# Mutations in an antibody Fv against a bacterial histidine triad protein

The target is a bacterial histidine triad nucleotide-binding protein. Its site consists mostly of loops, alongside residues from helices and strands. All structures and binding effects are computed rather than measured, and may be mistaken.

Target sequence: MSEKDCIFCKIIAGEFNTEFIVDEPEYVAFHDINPKAPVHALVVPKEHFASLNEINDPMLMGKLLEGVKKTAQKLGVGENFRTVVNTGKGAGQVVFHAHFHVLGGKVLP

Starting Fv: VH: EVQLQQSGAELARPGASVKLSCKASGYTFTNYFMQWVKQRPGQGLEWIGAIFPGSGSTRYIQNFKGKATLTADKSSSTAYMQLSSLASEDSAVYYCARLNLDDFGDVRLYWGQGTSVTVSS VL: DIVMTQSPASLSMAIGEKVTIRCITSTDKDSYINWYQQKPGEPPKLLISELPGRAPGVPSRFSSSGYGTDFVFTIENMLSEDVADYYCLQIREIVSTFGGGTKLEIK

Co-folded model of the target and the binder:
């Protein structure tokens, strides 16, 4: 759907005054508002892609994974973290702007 | 537990304005969109718009632009909807509803109990 | 703009009969369907969310299925307590779109 109703596009545009953990030309990282672990952040491309399946540039994919690692390091979980990418509604994606979960700060099940 | 407590019934004359409130508890008020929904007697549910209380950002469906104004008070965890230039078609029950979008949970609305607005001469 | 078409608008059923209500949406992209029950004087009550499914405490006689833009809500064995209005709802990002509703009565 349109970017005008995309929550993550609004965050990237500064509409919610979100404090970014990482702010790079290609992506941002910020804390999840409903954390599922002591550390729970999102790494999100600045360009709107509805899901991982819409990202076709391998260089951007690499930068996003570098962003995951950088975010985990900044949040003190660089040695032990989980990355989750939910792709599509059948896998539980509920915000349709591609995003990478970074979870850590405890032993994950 | 998410709880949305709406203000009491309103009786108003045509041309007046009313301001409805929705007090939230059981979650971080500034972090979730609050939606507003209209239901006329014997009719279906109609989406009015939404506000993000953390920034004040709003979205309205076209039919309610100029009719409804959504605001939020972060210090009291209360969302507001002002209805202006009231007419008989504005007589309805109005709900606030908190949007939930959770990759590790569910996608749903949490509803307030509704506020009845009656516009009569 | 999303259009939700819900049918039928009203339905009279005998106790024990199967109730079927349909919703057709103009788009299935990037969205989730909910089904709500509403009794007089009450707010809507969630019965089923496409994610993750039937709400806690909701009997298994309530179910929903869907393919593409076409969704079906079913009550397998109608009880008198099921008399209510029923709504489908599509949640797409910050916007919610409601079907027109179905008034369910006992025959």
């Amino acid at each position: 759907m349109s970017e005008k109703d995309c929550i993550f596009c609004k965050i990237i545009a500064g509409e919610f005054n979100t404090e970014f953990i990482v702010d790079e030309p290609e992506y941002v990282a910020f804390h999840d508002i409903n954390p599922k672990a002591p550390v729970h952040a999102l790494v999100v491309p600045k360009e709107h892609f509805a899901s991982l399946n819409e990202i076709n540039d391998p260089m951007l994919m690499g930068k996003l994974l570098e962003g995951v690692k950088k975010t985990a390091q900044k949040l003190g979980v660089g040695e032990n973290f989980r990355t989750v990418v939910n792709t599509g509604k059948g896998a539980g994606q509920v915000v349709f702007h591609a995003h990478f979960h970074v979870l850590g700060g405890k032993v994950l099940p | 537990e998410v709880q949305l407590q709406q203000s009491g019934a309103e009786l108003a004359r045509p041309g007046a304005s009313v301001k409805l409130s929705c007090k939230a508890s059981g979650y971080t008020f500034t972090n979730y969109f609050m939606q507003w929904v209209k239901q006329r007697p014997g009719q279906g549910l109609e989406w009015i718009g939404a506000i993000f209380p953390g920034s004040g950002s709003t979205r309205y469906i076209q039919n309610f632009k100029g009719k409804a104004t959504l605001t939020a008070d972060k210090s009291s965890s209360t969302a507001y909807m002002q209805l202006s230039s009231l007419a008989s078609e504005d007589s309805a029950v109005y709900y606030c509803a908190r949007l939930n979008l959770d990759d590790f949970g569910d996608v749903r609305l949490y509803w307030g109990q509704g506020t009845s607005v009656t516009v009569s001469s | 703009d999303i259009v939700m078409t819900q049918s039928p608008a009203s339905l009279s059923m005998a106790i024990g009969e199967k109730v079927t209500i349909r919703c057709i949406t103009s788009t299935d992209k990037d969205s989730y369907i909910n089904w709500y029950q509403q009794k007089p004087g009450e707010p809507p009550k969630l019965l089923i969310s496409e994610l993750p499914g039937r709400a806690p405490g909701v009997p298994s006689r309530f179910s929903s299925s869907g393919y593409g833009t076409d969704f079906v809500f079913t009550i397998e064995n109608m009880l008198s307590e099921d008399v209510a209005d029923y709504y489908c709802l599509q949640i797409r990002e910050i916007v919610s779109t409601f079907g027109g509703g179905t008034k369910l009565e006992i025959k």

Binder residues are marked HC (heavy chain) or LC (light chain), and unmarked residues belong to the target. Numbering is sequential along each chain. Each mutant is made from, and compared with, the best design so far.

## HC Asn31Leu and Asp102Ser

HC Asn31 rests against Ile33, and HC Asp102 forms a salt bridge with Lys36. The mutant ranks lower and is dropped. HC Leu31 still meets Ile33, while HC Ser102 touches Asn34 and gives up the bridge. LC Tyr32 also loses contacts, so the cause is uncertain.

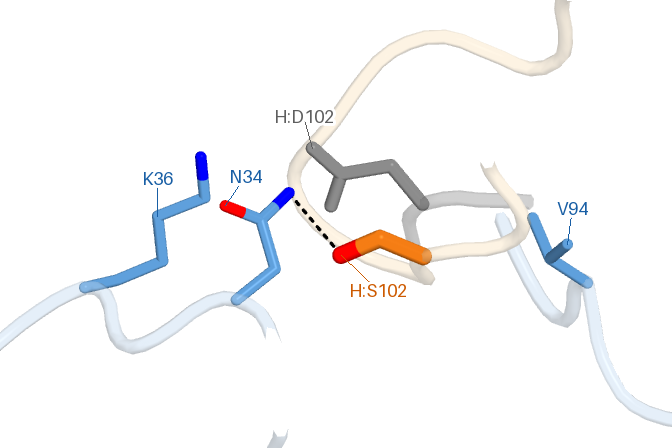
HC Asp102Ser near Asn34, Lys36 and Val94, with the old side chain gray, the new one orange and target residues blue. These views use one predicted model apiece and draw its polar contacts as dashes; the text counts only contacts that most of the models share.

## LC Asp30Val, Tyr32Phe and Ile94Arg

LC Asp30 touches Phe96 and LC Ile94 touches Ile7. LC Tyr32 lies against Val94 and Phe96 and hydrogen-bonds to the Lys89 and Gln93 backbones. The changes are predicted to be neutral and are not kept. LC Val30 adds contact with Lys89, LC Phe32 loses the hydrogen bonds, and LC Arg94 approaches the similarly charged Lys10. Gains and losses may cancel.

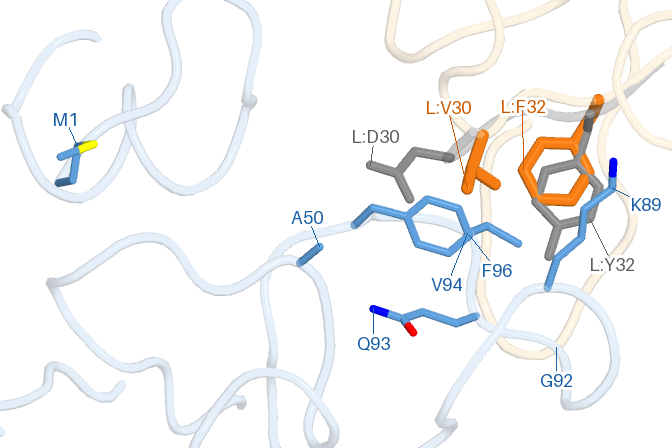
LC Tyr32Phe and Asp30Val near Lys89, Val94 and Phe96.

## HC Phe33Leu and Phe52Met

Both phenylalanines contact Phe16, and HC Phe33 also reaches Ile7. This mutant is predicted to bind better and becomes the best design so far. HC Leu33 only grazes Phe16, HC Met52 spans Lys10 and Phe16, and HC Leu101 now meets Ile7. Slimmer hydrophobic side chains may let the surrounding loops settle more closely.

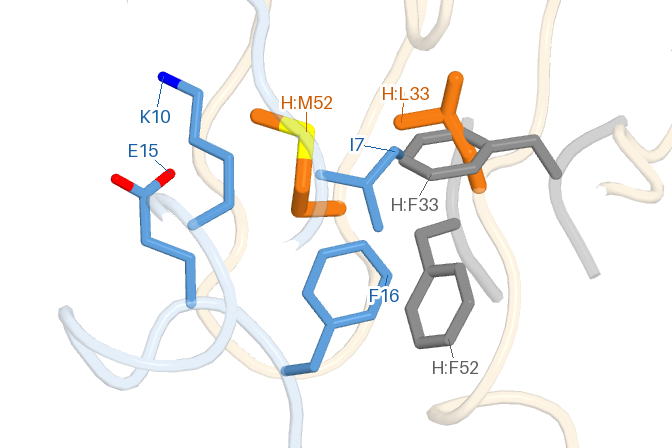
HC Phe52Met and Phe33Leu near Ile7, Lys10, Glu15 and Phe16.

## HC Asn100Thr and LC Ile94Arg

HC Asn100 brushes Asn34, while LC Ile94 sits against Asp5, Ile7 and Lys10. The mutant ranks far lower and is discarded. Its placement on the target is too uncertain to assign contacts. Repulsion from Lys10 or an altered HC loop shape could contribute, although LC Ile94Arg was tolerated in the earlier combination.

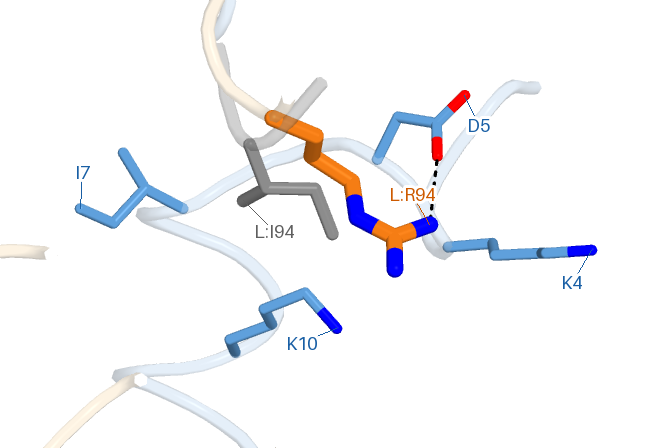
LC Ile94Arg near Lys4, Asp5, Ile7 and Lys10.

## HC Asn31Gln with LC Asp30Tyr and Tyr32Phe

HC Asn31 contacts Ile33 and LC Asp30 contacts Phe96. LC Tyr32 covers Lys89, Val94 and Phe96 and hydrogen-bonds to the Gln93 backbone. The combination is predicted to be beneficial and is carried forward. HC Gln31 stays on Ile33, LC Tyr30 reaches Ala50 as well as Phe96, and LC Phe32 keeps its nonpolar contacts. HC Gly54 gains a backbone hydrogen bond with Glu15. A ring plausibly suits Phe96 better than a carboxylate does, but no single mutation can be credited.

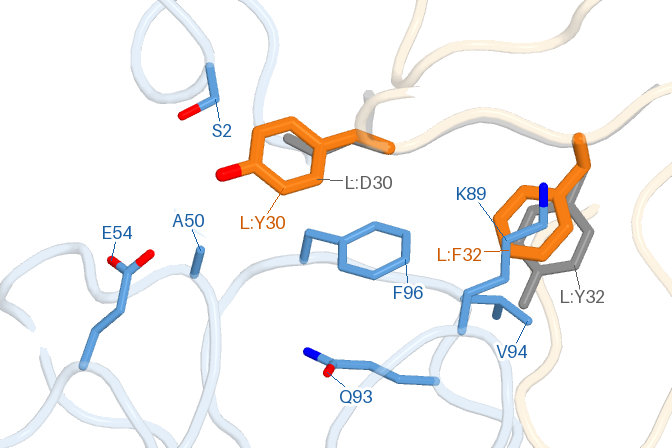
LC Tyr32Phe and Asp30Tyr near Ala50, Lys89, Val94 and Phe96.

## HC Asp103Glu and LC Leu51Ser

HC Asp103 hydrogen-bonds to Asn86, His99, His101 and the Val94 backbone, and LC Leu51 has only slight contact with Val94. The ranking is essentially unchanged, and neither mutation is kept. HC Glu103 preserves those bonds and adds the Val95 backbone, while LC Ser51 remains peripheral. The pocket appears to accept either acid.

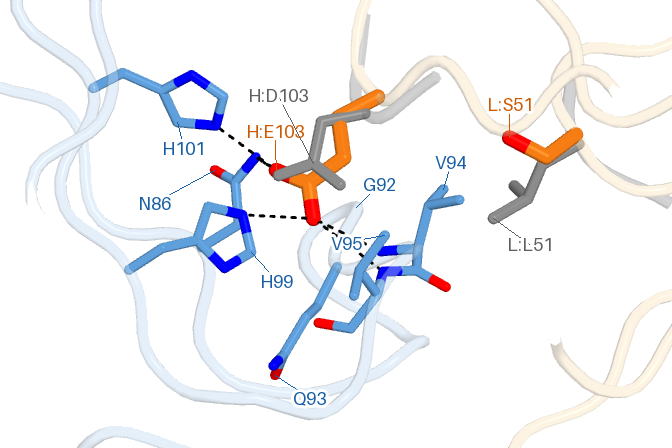
HC Asp103Glu and LC Leu51Ser near Asn86, Val94, His99 and His101.

## HC Tyr32Asp and Gly54Val

HC Tyr32 lies on Ile33 and hydrogen-bonds to Asn34, and HC Gly54 bonds backbone to backbone with Glu15. Predicted binding is worse, so the pair is dropped. HC Asp32 hardly reaches Phe16 or Ile33, and HC Val54 trades the backbone bond for contact with Phe16 and Asn17. A short, charged side chain probably covers Ile33 poorly.

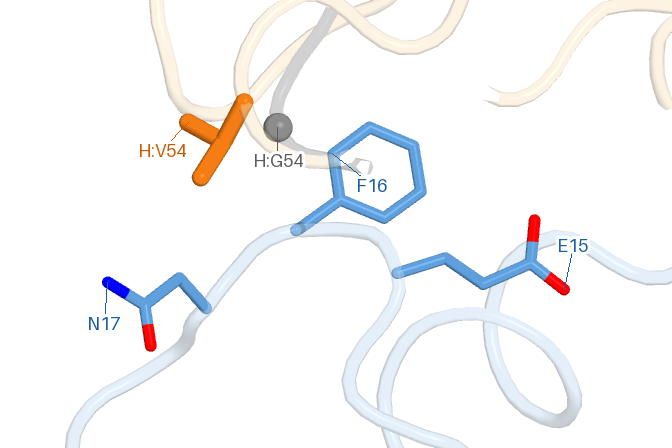
HC Gly54Val near Glu15, Phe16 and Asn17.

## HC Asp102Asn and Asp103Phe

HC Asp102 pairs with Lys36 and touches Asn34, while HC Asp103 bonds to Asn86, His99, His101 and the Val94 backbone. This mutant ranks about level and is set aside. HC Asn102 retains only Asn34, and HC Phe103 lies among Phe8, Asp32, Leu42 and Val95. Either hydrophobic contact compensates, or the acids' polar bonds contribute little overall.

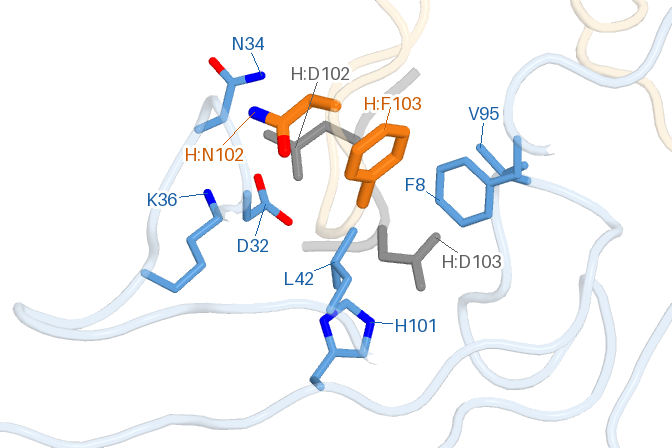
HC Asp103Phe and Asp102Asn near Phe8, Asp32, Lys36, Leu42 and Val95.

## HC Tyr32Met and Phe104Leu with LC Phe32Tyr

HC Tyr32 contacts Ile33 and Asn34, HC Phe104 sits among Lys36, His40, Val84 and His101, and LC Phe32 covers Lys89, Val94 and Phe96. The predicted effect is neutral, and the mutations are not adopted. HC Met32 keeps Ile33, HC Leu104 exchanges His40 and Val84 for Leu103, and LC Tyr32 bonds to the Lys89 and Gln93 backbones. Retained nonpolar contact may explain the tolerance.

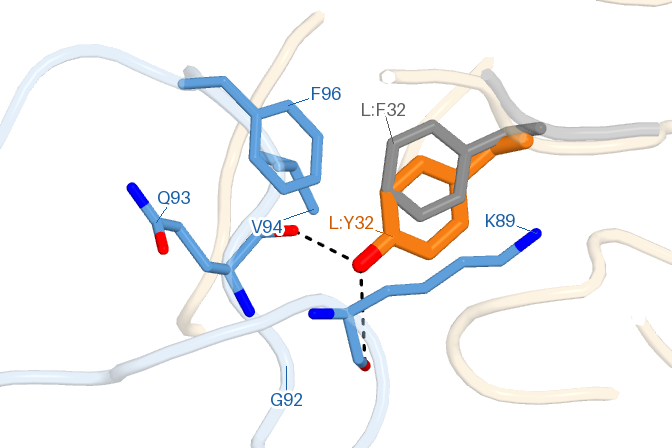
LC Phe32Tyr near Lys89, Gln93, Val94 and Phe96.

## HC Ser55Tyr and Ser57Glu

Both serines hydrogen-bond to Glu15, HC Ser55 through its backbone. The mutant ranks neither higher nor lower and is left aside. HC Tyr55 keeps the backbone bond and touches Gly14, while HC Glu57 places its negative charge beside Glu15. Added contact may offset the repulsion.

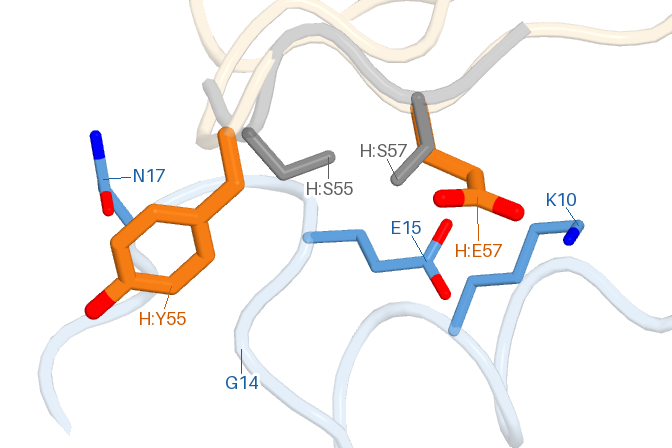
HC Ser55Tyr and Ser57Glu near Gly14 and Glu15.

## HC Leu33Trp and Val107Phe

HC Leu33 rests on Phe16 and HC Val107 on Val94. The pair is predicted to be strongly deleterious and is discarded. HC Trp33 meets Lys10 instead, and HC Phe107 stays on Val94. HC Met52 loses Lys10 and Glu15, and HC Gly54 loses its backbone bond, suggesting that added bulk displaces their loop.

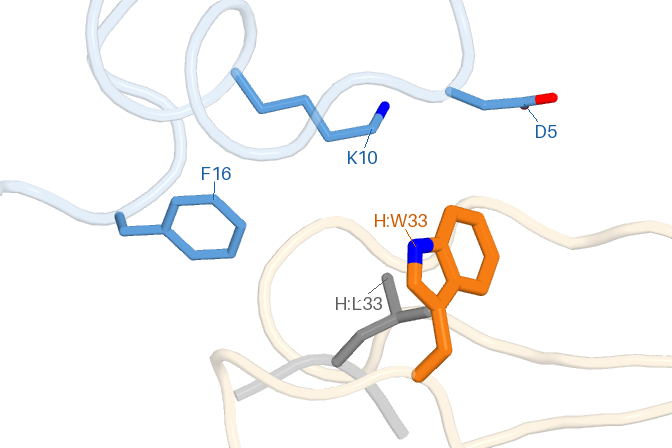
HC Leu33Trp near Asp5, Lys10 and Phe16.

## HC Gly54Tyr and Arg59Tyr

HC Gly54 bonds to the Glu15 backbone, and HC Arg59 forms a salt bridge with Asp5 close to the positive Lys4. Predicted binding is about the same, and neither change is kept. HC Tyr54 lies along Glu15, Phe16 and Asn17, HC Tyr59 hydrogen-bonds to Lys10, and HC Ser55 gains a bond to the Glu15 backbone. These contacts may replace the lost ones.

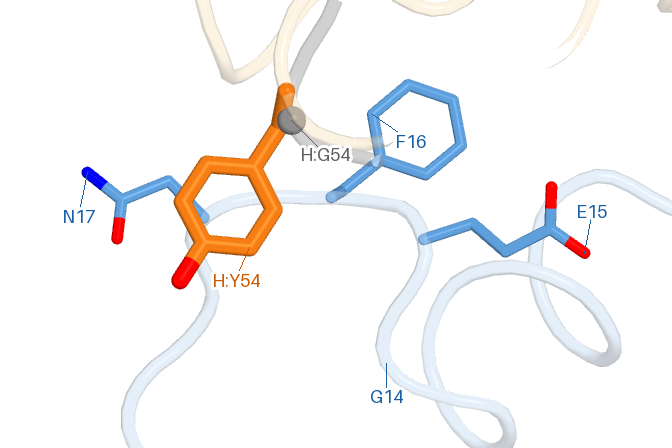
HC Gly54Tyr near Glu15, Phe16 and Asn17.

## HC Met52Gln and Phe104Leu

HC Met52 contacts Lys10, Glu15 and Phe16, and HC Phe104 contacts Lys36, His40, Val84 and His101. The mutant ranks lower and is not retained. HC Gln52 keeps only Phe16, HC Gly54 loses its backbone bond, and HC Leu104 again leaves His40 and Val84 for Leu103. Since HC Phe104Leu appeared in a neutral mutant, the polar glutamine is the likelier cause.

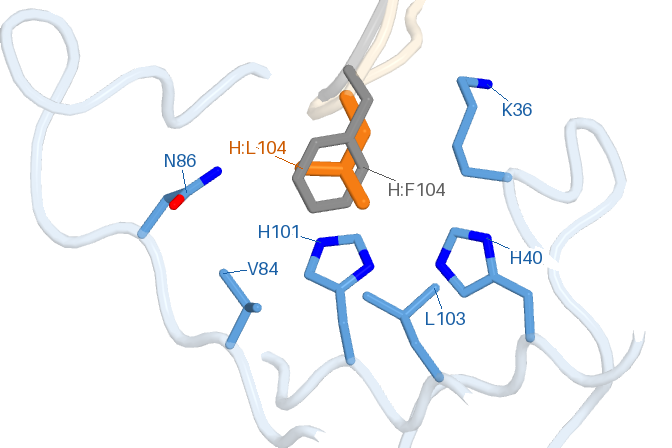
HC Phe104Leu near Lys36, His40, Val84, His101 and Leu103.

## HC Asp102Ser and Asp103Ser

HC Asp102 pairs with Lys36, and HC Asp103 hydrogen-bonds to Asn86, His99, His101 and the Val94 backbone. The mutant ranks higher and becomes the best design so far. HC Ser102 touches Asn34, HC Ser103 hydrogen-bonds to Asp32, and LC Glu93 gains contact with Ile7 and Val95. Burying acids near Asp32 may cost more than their bonds repay. HC Asp102Ser also appeared in a lower-ranked mutant, so the benefit may depend on the pairing.

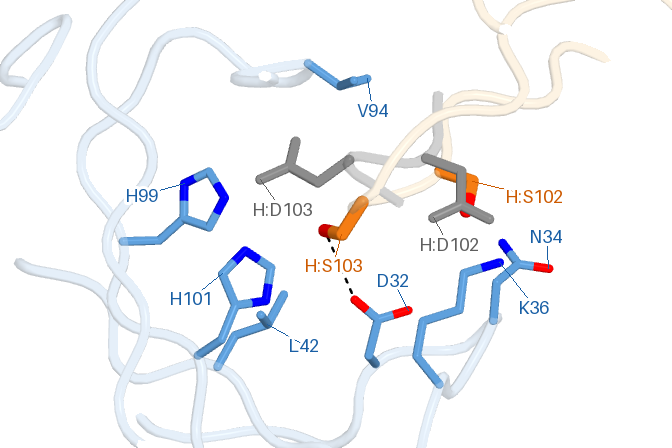
HC Asp103Ser and Asp102Ser near Asp32, Asn34, Lys36, His99 and His101.

## HC Gly54Ser and LC Phe32Leu

HC Gly54 bonds to the Glu15 backbone, and LC Phe32 covers Lys89, Val94 and Phe96. This mutant is predicted to bind far worse and is dropped. HC Ser54 touches Phe16 but loses the bond, and LC Leu32 no longer reaches Phe96. Because HC Gly54Tyr lost the same bond in a neutral mutant, the missing LC ring may matter more, though neither mutation is tested alone.

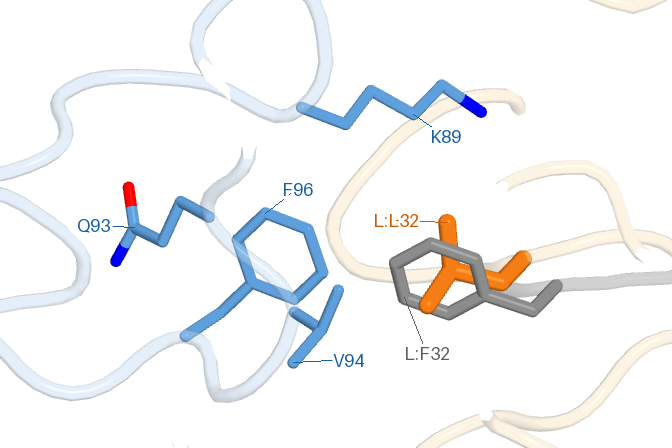
LC Phe32Leu near Lys89, Gln93, Val94 and Phe96.

## The best design overall

The best design carries HC Asn31Gln, Phe33Leu, Phe52Met, Asp102Ser and Asp103Ser with LC Asp30Tyr and Tyr32Phe. It ranks far higher than the starting Fv, and its interface is predicted with confidence.

Final Fv: VH: EVQLQQSGAELARPGASVKLSCKASGYTFTQYLMQWVKQRPGQGLEWIGAIMPGSGSTRYIQNFKGKATLTADKSSSTAYMQLSSLASEDSAVYYCARLNLSSFGDVRLYWGQGTSVTVSS VL: DIVMTQSPASLSMAIGEKVTIRCITSTDKYSFINWYQQKPGEPPKLLISELPGRAPGVPSRFSSSGYGTDFVFTIENMLSEDVADYYCLQIREIVSTFGGGTKLEIK

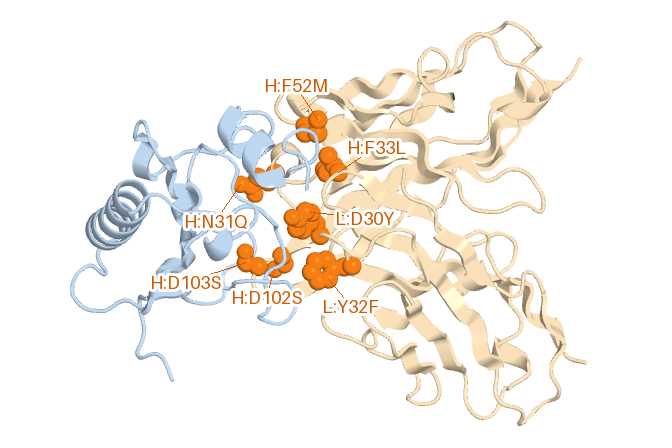
The final complex, with the target pale blue, the binder pale orange and side chains that differ from the start as orange spheres.

## What the predictions favor against this target

The predictions favor aromatic rings at LC 30 and 32 against Lys89, Val94 and Phe96, and moderately sized hydrophobic residues at HC 33 and 52 against Phe16. HC Tyr32 covers Ile33, and HC Phe104 sits by His40, Val84 and His101, although methionine and leucine, respectively, are tolerated in combination.

Small, uncharged polar residues are favored together at HC 102 and 103, even without the Lys36 salt bridge and histidine hydrogen bonds. HC Gly54, Ser55 and Ser57 hydrogen-bond to Glu15. Salt bridges persist from HC Arg59 to Asp5 and from LC Glu50 to Lys89, the latter untested by mutation.

The predictions caution against added bulk at HC 33 and 107, an acid at HC 32, glutamine at HC 52, valine or serine at HC 54, leucine at LC 32, and HC Thr100 paired with LC Arg94. Each warning comes from combined mutations, so the part played by any one residue remains an inference.